A minibinder against a Caldicoprobacter family 9 carbohydrate-binding protein

We start with a 90-residue minibinder whose third and fourth strands each pair, backbone to backbone, with a strand of the target, a family 9 carbohydrate-binding sequence from Caldicoprobacter.

The starting design: LPVEVELEKVERRGSWLEIDVRARIDGHELEAIIRIPLPSSDDSTLQRVEVTAKLNGHAVTVRITRRGNRVKIDVELDGKRAYPVELTSR

The target: MRIFYSETRFYLLFKAFEQEIRAECLNINDPVCTDSCVEFFFNPDPEHDDRYINFEINPIGAFLLGIGADRYSRVLINDASPEIFDITTSVTKGSVQSYKGPLWTVEYFNSLLFYREILWRAGFSLW

A model of the two together, with the target as the first chain:
């Protein structure tokens, strides 16, 4: 199980060379798409289900996590601990006001097993 | 606008596929490094992963579609296909 678990994580690293950023969202499930952000979408079975996991994150590590078929029908997941994603950012809440570039970075992992668990809890019949 | 999107690396590393995409848009630059798990060779399930980053008001999307040992990677800028790649995993 441990070997499969470590082999079932997505790894994402973004490096954005920008002189100006917006990072006003601070809390889990704030609308981070209104900030500078990167978005991750995953559908584990698109032939049978049009729903996807949606993970969006801003330059200071505030994230939104949802599941659904689109922005209007998605359900936000409120009990995901940030530690699950192993998030590392080059800009923090304390440093964002003084940001002058030249780049910002966001690095994180997304677990396939964790996402299948979210789908199960939402009442989806994926298997 | 002067725009470049480049697929710098697509490399199989055992049970992972590593993808390195670089975009340069009007003096701004983005590099995205994505590692996705590859299933065993017997898995015929279709899977879709999309990653989108906004850079200076433009959306750069990497779309990865996998069925069995075939992987298709589409890199798009503002919804237009810039760099299609199709792979068979080995």
């Amino acid at each position: 199980m441990r070997i499969f678990y470590s082999e079932t994580r997505f790894y994402l690293l973004f490096k954005a060379f920008e002189q100006e950023i917006r990072a006003e969202c601070l809390n889990i499930n704030d609308p981070v798409c209104t900030d500078s952000c990167v978005e991750f979408f995953f559908n584990p079975d698109p032939e049978h289900d049009d729903r996807y996991i949606n993970f969006e994150i801003n330059p200071i590590g505030a994230f939104l996590l949802g599941i659904g078929a689109d922005r209007y029908s998605r359900v936000l997941i409120n009990d995901a601990s940030p530690e699950i994603f192993d998030i590392t950012t080059s800009v923090t809440k304390g440093s964002v006001q003084s940001y002058k570039g030249p780049l910002w970075t966001v690095e994180y992992f997304n677990s396939l097993l964790f996402y299948r668990e979210i789908l199960w809890r939402a009442g989806f019949s994926l298997w | 606008l002067p725009v470049e999107v480049e697929l710098e690396k697509v490399e199989r590393r055992g049970s992972w596929l590593e993808i390195d995409v670089r975009a340069r848009i009007d003096g701004h630059e983005l590099e995205a490094i994505i590692r996705i798990p590859l299933p065993s060779s017997d898995d015929s399930t279709l899977q879709r992963v999309e990653v989108t980053a906004k850079l200076n008001g433009h959306a750069v999307t990497v779309r990865i579609t996998r069925r069995g040992n075939r992987v298709k990677i589409d890199v798009e800028l503002d919804g237009k296909r810039a760099y299609p790649v199709e792979l068979t995993s080995r």

Binder strand 3 runs along target residues T8 to F17, and strand 4 follows target V38 to N43. Between them, binder side chains meet a greasy patch formed by target F10, L12, F14, F40 and F42. Every structure and outcome here is a model's prediction, unverified by experiment. Each variant is compared with the parent sequence, meaning the best design so far.

Let's begin with I33L/R48T/V51G. Binder I33 pairs with target L13, R48 pairs with target N43 and rests on P46, and V51 covers target L12 and F14. Predicted binding worsens sharply. No reliable pose emerges, perhaps because glycine removes a hydrophobic contact and loosens the strand.

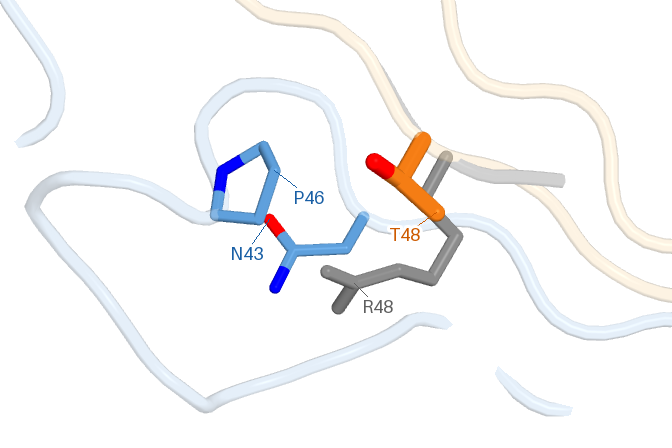
R48T overlaid on the parent's pose near target N43 and P46, with the old side chain gray, the new one orange and target residues blue. Throughout, dashed lines are the polar contacts of just the one model drawn; the description keeps to bonds found in a majority of the models.

Next comes V49E/P84H. Binder V49 sits against target F10, F40 and F42, while P84 makes no lasting contact. With this pair, the binder is expected to bind more tightly, and it becomes the parent sequence. Glutamate keeps all three aromatic contacts, presumably through its methylene groups, and H84 stays off the target. Binder I34 and V51 now reach target F10, which P37 leaves, and binder Q47 hydrogen-bonds to target R116. That rearrangement may explain the gain, though we cannot separate the two substitutions.

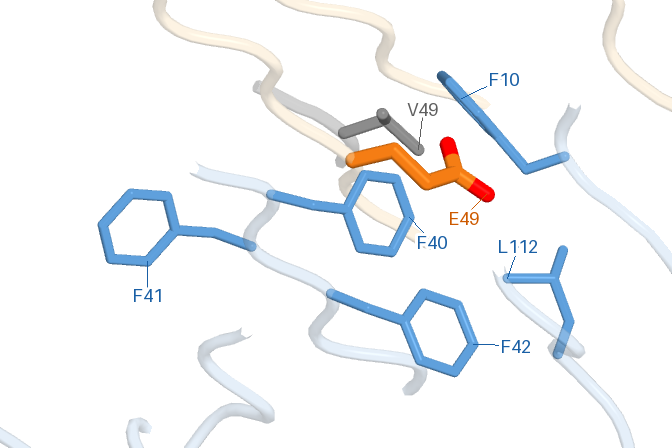
V49E beside target F10, F40 and F42.

Now take E31Q/I34L/R48E. Binder E31 forms a salt bridge with target K15, I34 touches target F10 and L12, and R48 pairs with target N43. With these in place, the modelled target is engaged far worse than by the parent sequence. L34 keeps its contacts, but the salt bridge, the N43 backbone bond and the link to R116 disappear. The added negative charge may also sit poorly near target D45 and E47.

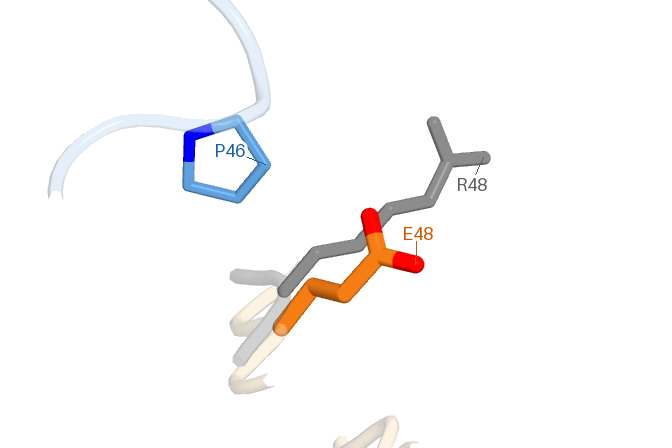
R48E near target P46, with the parent overlaid on the new pose.

In L38K/Q47H/K54A, binder L38 has no steady partner, Q47 contacts target P44 and R116, and K54 pairs with target C37 and forms a salt bridge to E39. Under this variant, interaction is predicted to be disfavoured. None of the new residues holds a contact, so strand 4 probably loosens at both ends.

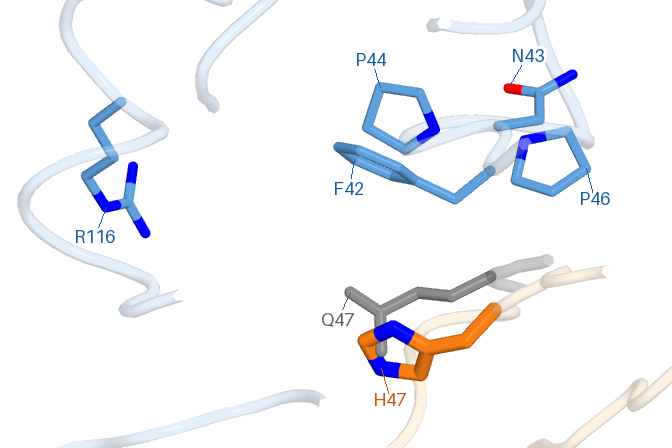
Q47H with target F42, P44 and R116.

E31K/E49P alters the binder's salt bridge to target K15 and its contact with the target's phenylalanine cluster. The computed outcome is a loss. K31 touches target F17 but gives up the charge pairing. P49 still meets the phenylalanines, yet binder Q47 lets go of target P44 and R116, possibly because proline distorts the strand.

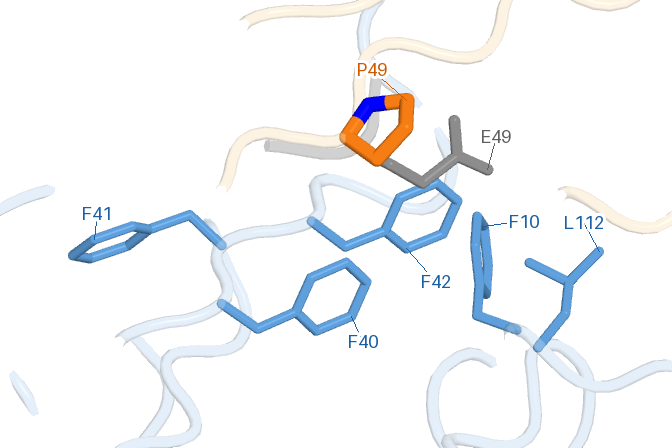
E49P against target F10, F40 and F42.

Consider L30A/L46F/E49D. Binder L30 leans on target F14, L46 on target P46 and E47, and E49 on the phenylalanines. In summary, we have a large predicted setback, without a dependable pose. Aspartate may bring its charge too close to the rings, although either accompanying substitution could be responsible.

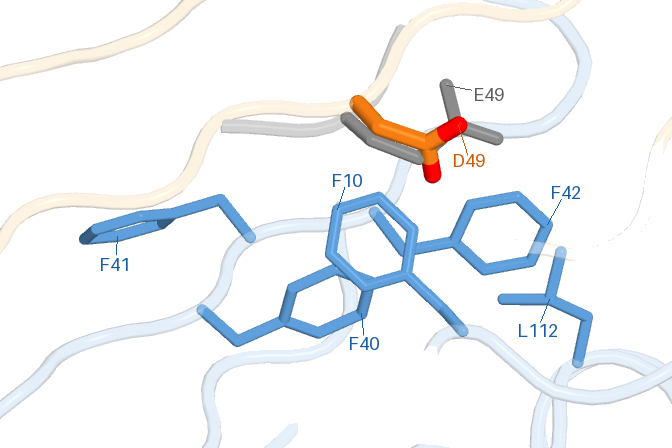
E49D overlaid on the parent's pose by target F10, F40 and F42.

With I36W/P37L/Q47W, we replace binder residues touching, respectively, target F10, target E7 and R9, and target P44 and R116. Modelled binding worsens greatly. W36 stays on F10 and L37 gains a backbone bond to R9, but W47 only grazes target T8. The binder shifts and L46 loses its hold, suggesting that the tryptophans are too bulky for the original fit.

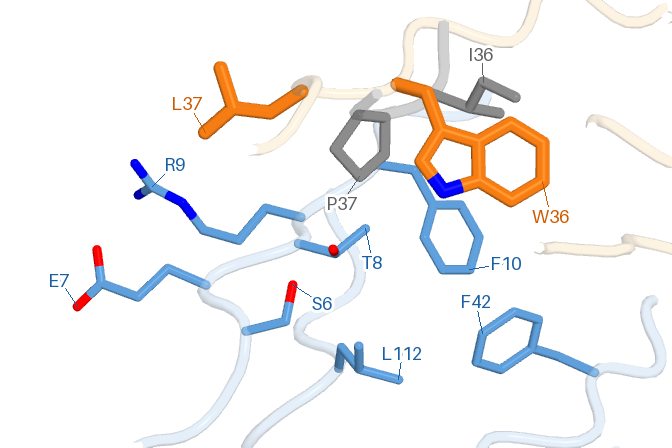
P37L and I36W near target E7, R9 and F10.

Turn to W16F/E50L/T52S. Binder W16 has no steady target contact, E50 pairs with and lies against target F41, and T52 pairs with target E39. The binder is expected to bind more tightly, so all three substitutions carry forward into a new parent sequence. Both backbone pairings persist, and F16 remains off the target. Binder A53 gains target V38, while K54 loses its backbone bond to target C37. Leucine plausibly suits the F41 ring better than glutamate does, but its contribution is not isolated.

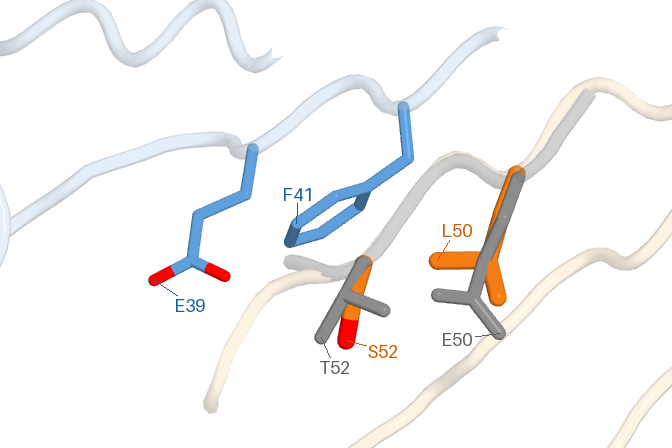
E50L and T52S alongside target E39 and F41.

In I36P/A53V/V71A, binder I36 rests on target F10, A53 nestles against target F14 and V38, and V71 has no regular partner. With these substitutions, the target is predicted to be engaged much less well. P36 hardly reaches F10, and V53 loses V38. A branched side chain may not fit where alanine did.

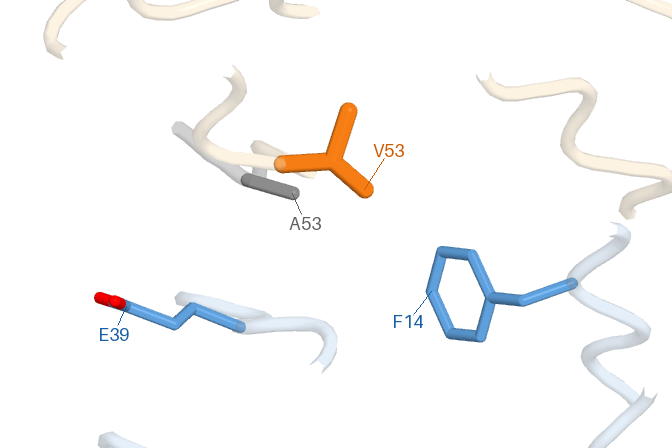
A53V near target F14 and E39, with the parent overlaid on the new pose.

Then comes L30M/A32L/I36P. Binder L30 contacts target F14, A32 only brushes target L12 to F14, and I36 contacts target F10. Here the computed interaction is essentially unaffected, and we keep the parent sequence. M30 retains F14, L32 reaches L12 and F14, and P36 touches F10, while binder A53 loses target V38. Proline can evidently be tolerated at 36, which casts more suspicion on A53V in the previous variant.

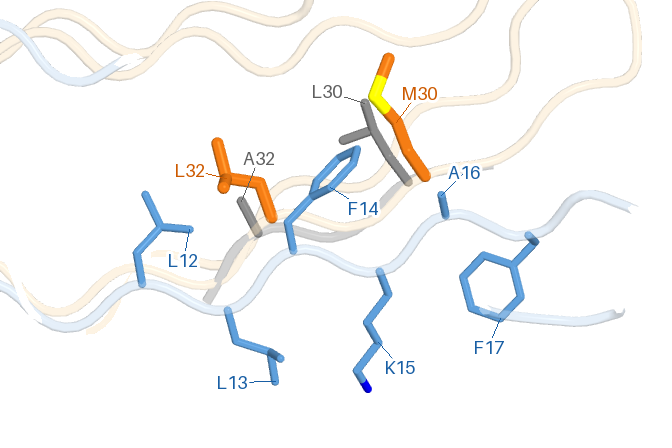
L30M and A32L along target L12 to F17.

For H28K/A53V/L55F, binder H28 skims target F17 and E18, A53 meets target F14 and V38, and L55 lies on target E18. The predicted outcome is a heavy loss. K28 forms a salt bridge with E18 and F55 adds target A16, but V53 again misses V38, and binder L46 comes away from the target. Crowding at 53 is a plausible shared cause.

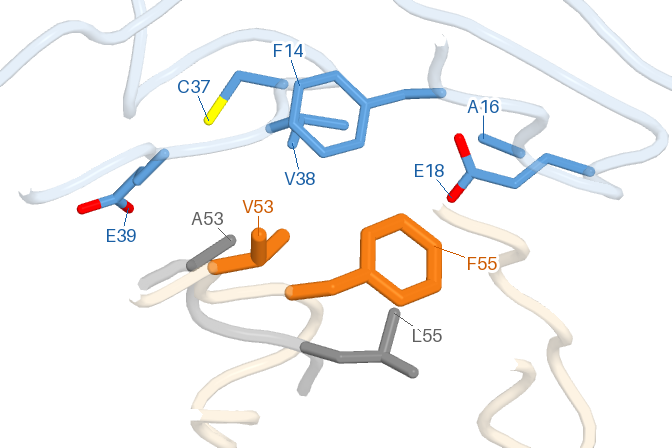
A53V and L55F near target F14, A16, E18 and V38, with the parent overlaid on the new pose.

Look now at I33V/L38N/Q47N. Binder I33 pairs with target L13, L38 lacks a steady partner, and Q47 touches target F42 and P44 while bonding to R116. The model's verdict is a major setback. V33 keeps its contacts and N38 makes none. N47 preserves the hydrogen bond but loses the packing, so glutamine's extra length may matter as well as its amide.

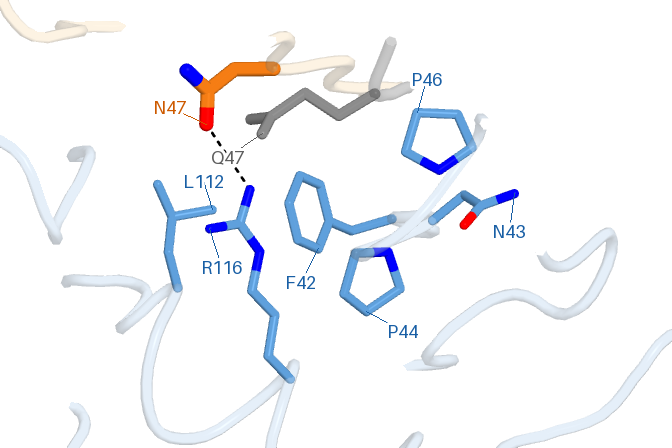
Q47N with target F42, P44 and R116.

L50T/S52T/Y83L changes the binder residues paired with target F41 and E39, plus Y83, which has no stable target contact. Predicted binding falls steeply, and the pose becomes uncertain. Threonine at 52 was compatible with earlier designs, so reduced cover for F41, or a folding effect from Y83L, seems likelier.

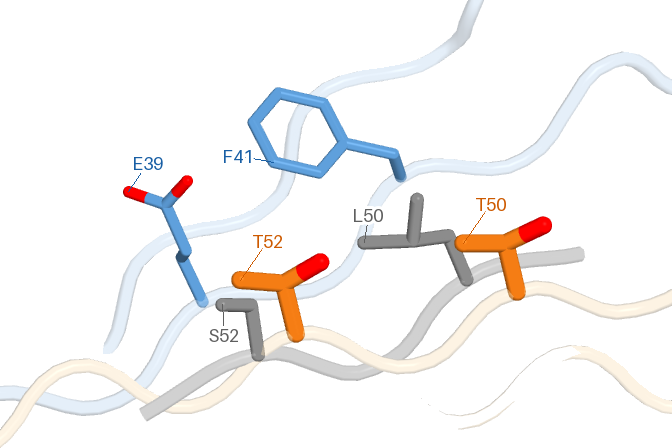
S52T and L50T beside target E39 and F41.

In E29P/I34A/E49P, binder E29 pairs with target F17, while I34 and E49 both touch target F10. The binder is expected to bind far less tightly, and the model cannot place it with confidence. Proline lacks the backbone NH used in strand pairing, so putting one in each binding strand probably disrupts both, while alanine offers F10 less surface.

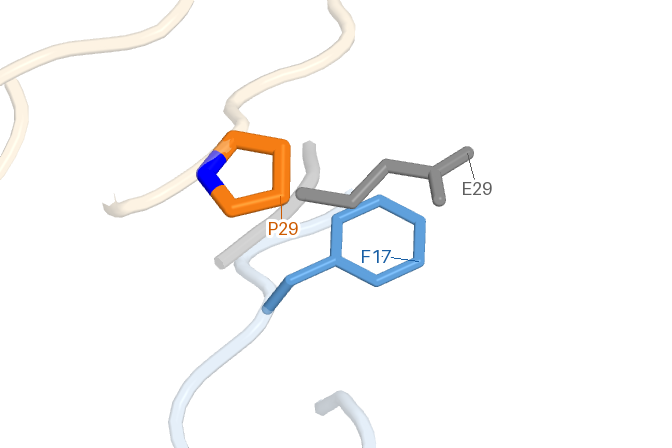
E29P next to target F17.

Take V51P/K54Q. Binder V51 covers target F10 and L12, whereas K54 now only grazes target E18 and C37. With these in place, predicted engagement is far poorer than for the parent sequence. No trustworthy pose results, and a proline in the middle of strand 4 is the natural suspect.

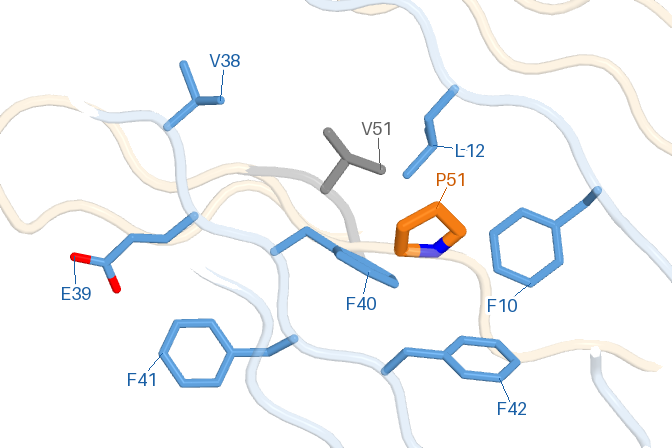
V51P among target F10, L12 and F40.

A32L/A59T changes binder A32, in faint contact with target L12 to F14, and A59, which has no lasting partner. The modelled interaction is about unchanged. L32 settles on F14 and T59 stays clear, but binder A53 loses target V38, so one contact may simply be traded for another.

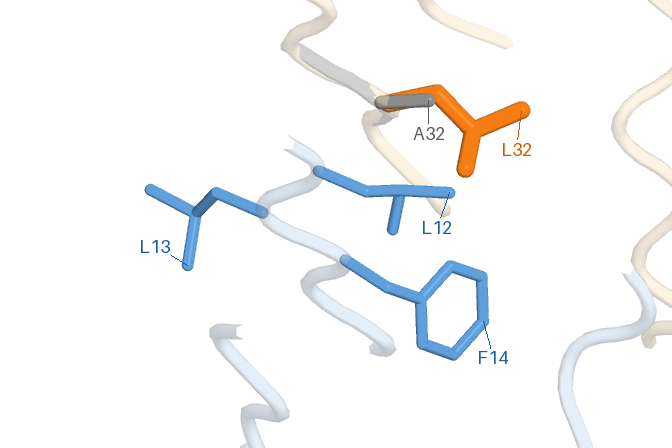
A32L facing target L12, L13 and F14.

A32L/K54Q combines substitutions at two binder positions that only brush the target, near its F14 and C37 respectively. The predicted outcome is a wash, leaving the parent sequence in place. The same F14-for-V38 trade appears, and Q54 scarcely touches C37. Since K54Q is tolerated here, V51P probably caused the earlier collapse.

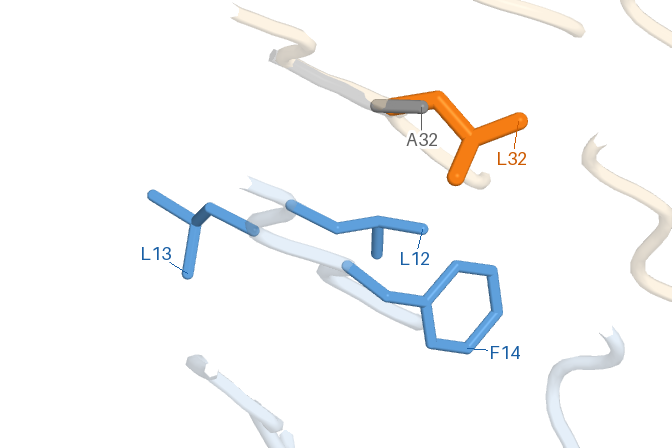
A32L beside target L12 to F14.

Now L30A/R35H/Q47M. Binder L30 contacts target F14, R35 pairs with target Y11, and Q47 meets target F42, P44 and R116. In sum, this is a severe computed setback. A30 still touches F14, and H35 keeps Y11 and adds target F10, but binder I34 and I36 both leave that ring. M47 retains only F42, and its lack of an amide for R116 likely contributes.

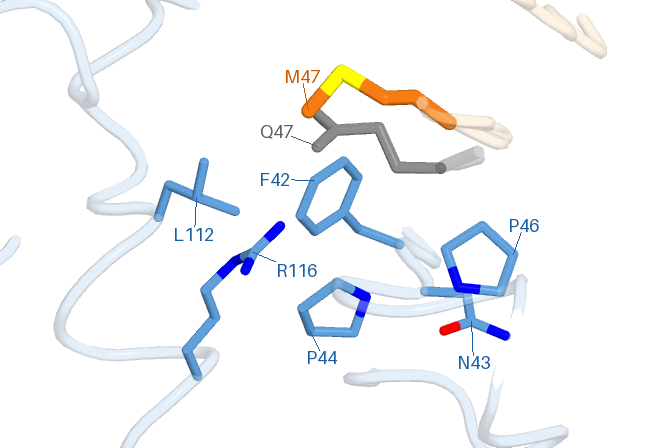
Q47M near target F42, P44 and R116.

With L46F/L50Y, we alter binder L46, on target P46 and E47, and L50, on target F41. Binding is predicted to worsen markedly. Y50 keeps F41 and adds target Y52, but F46 hardly meets P46, and binder Q47 loses target P44 and R116. The larger rings may displace this end of the interface.

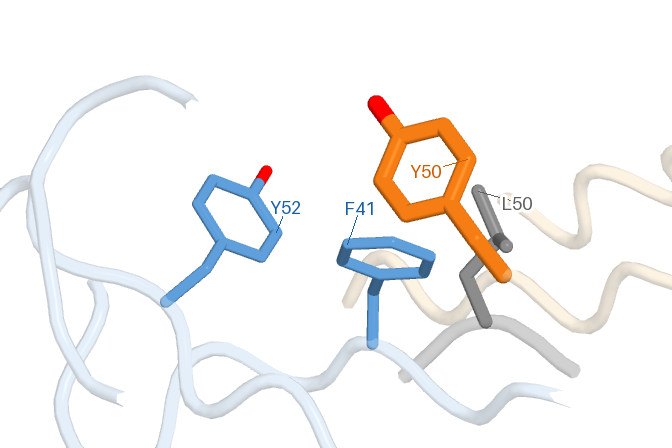
L50Y with target F41 and Y52.

The best design overall is therefore W16F/V49E/E50L/T52S/P84H. Its modelled interface is confident, and it is predicted to bind far better than the starting design.

Its sequence: LPVEVELEKVERRGSFLEIDVRARIDGHELEAIIRIPLPSSDDSTLQRELVSAKLNGHAVTVRITRRGNRVKIDVELDGKRAYHVELTSR

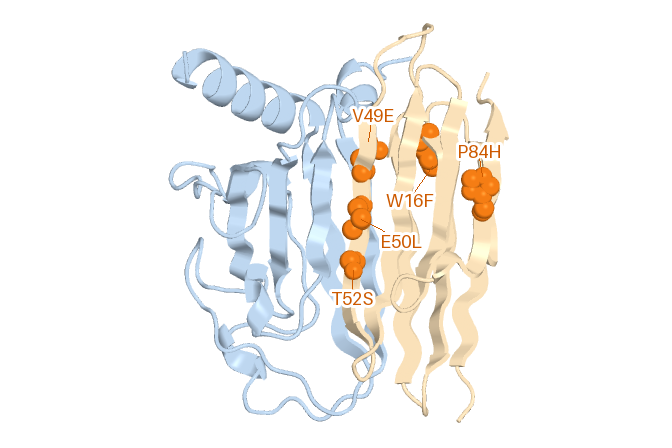
The whole final complex, with the target pale blue, the binder pale orange and side chains that differ from the start as orange spheres.

So what does this target want? The predictions favour two unbroken strands, with binder positions 29, 31, 33 and 35 pairing along target F17 to Y11, and 48, 50 and 52 along target N43 to E39. Between them, they favour moderately sized hydrophobic side chains: leucine or methionine at binder 30 for target F14, isoleucine at 34 and valine at 51 for target F10, and a small alanine at 53. Binder E49 lies against the phenylalanine cluster, and L50 covers target F41.

Around the edges, the favoured binder residues are L46 and R48 on target P46, Q47 for both packing and its bond to target R116, and E31 and R67 opposite target K15 and E47. Leucine at binder 32 brings no predicted gain.

The predictions argue against proline at binder 29, 49 or 51, glycine at 51, alanine at 30, valine at 53, phenylalanine at 46, and the replacements tried for E31, Q47 and R48. Because substitutions came in groups, these warnings remain inferences. Throughout, extra contacts seem to count for little when the existing fit is disturbed.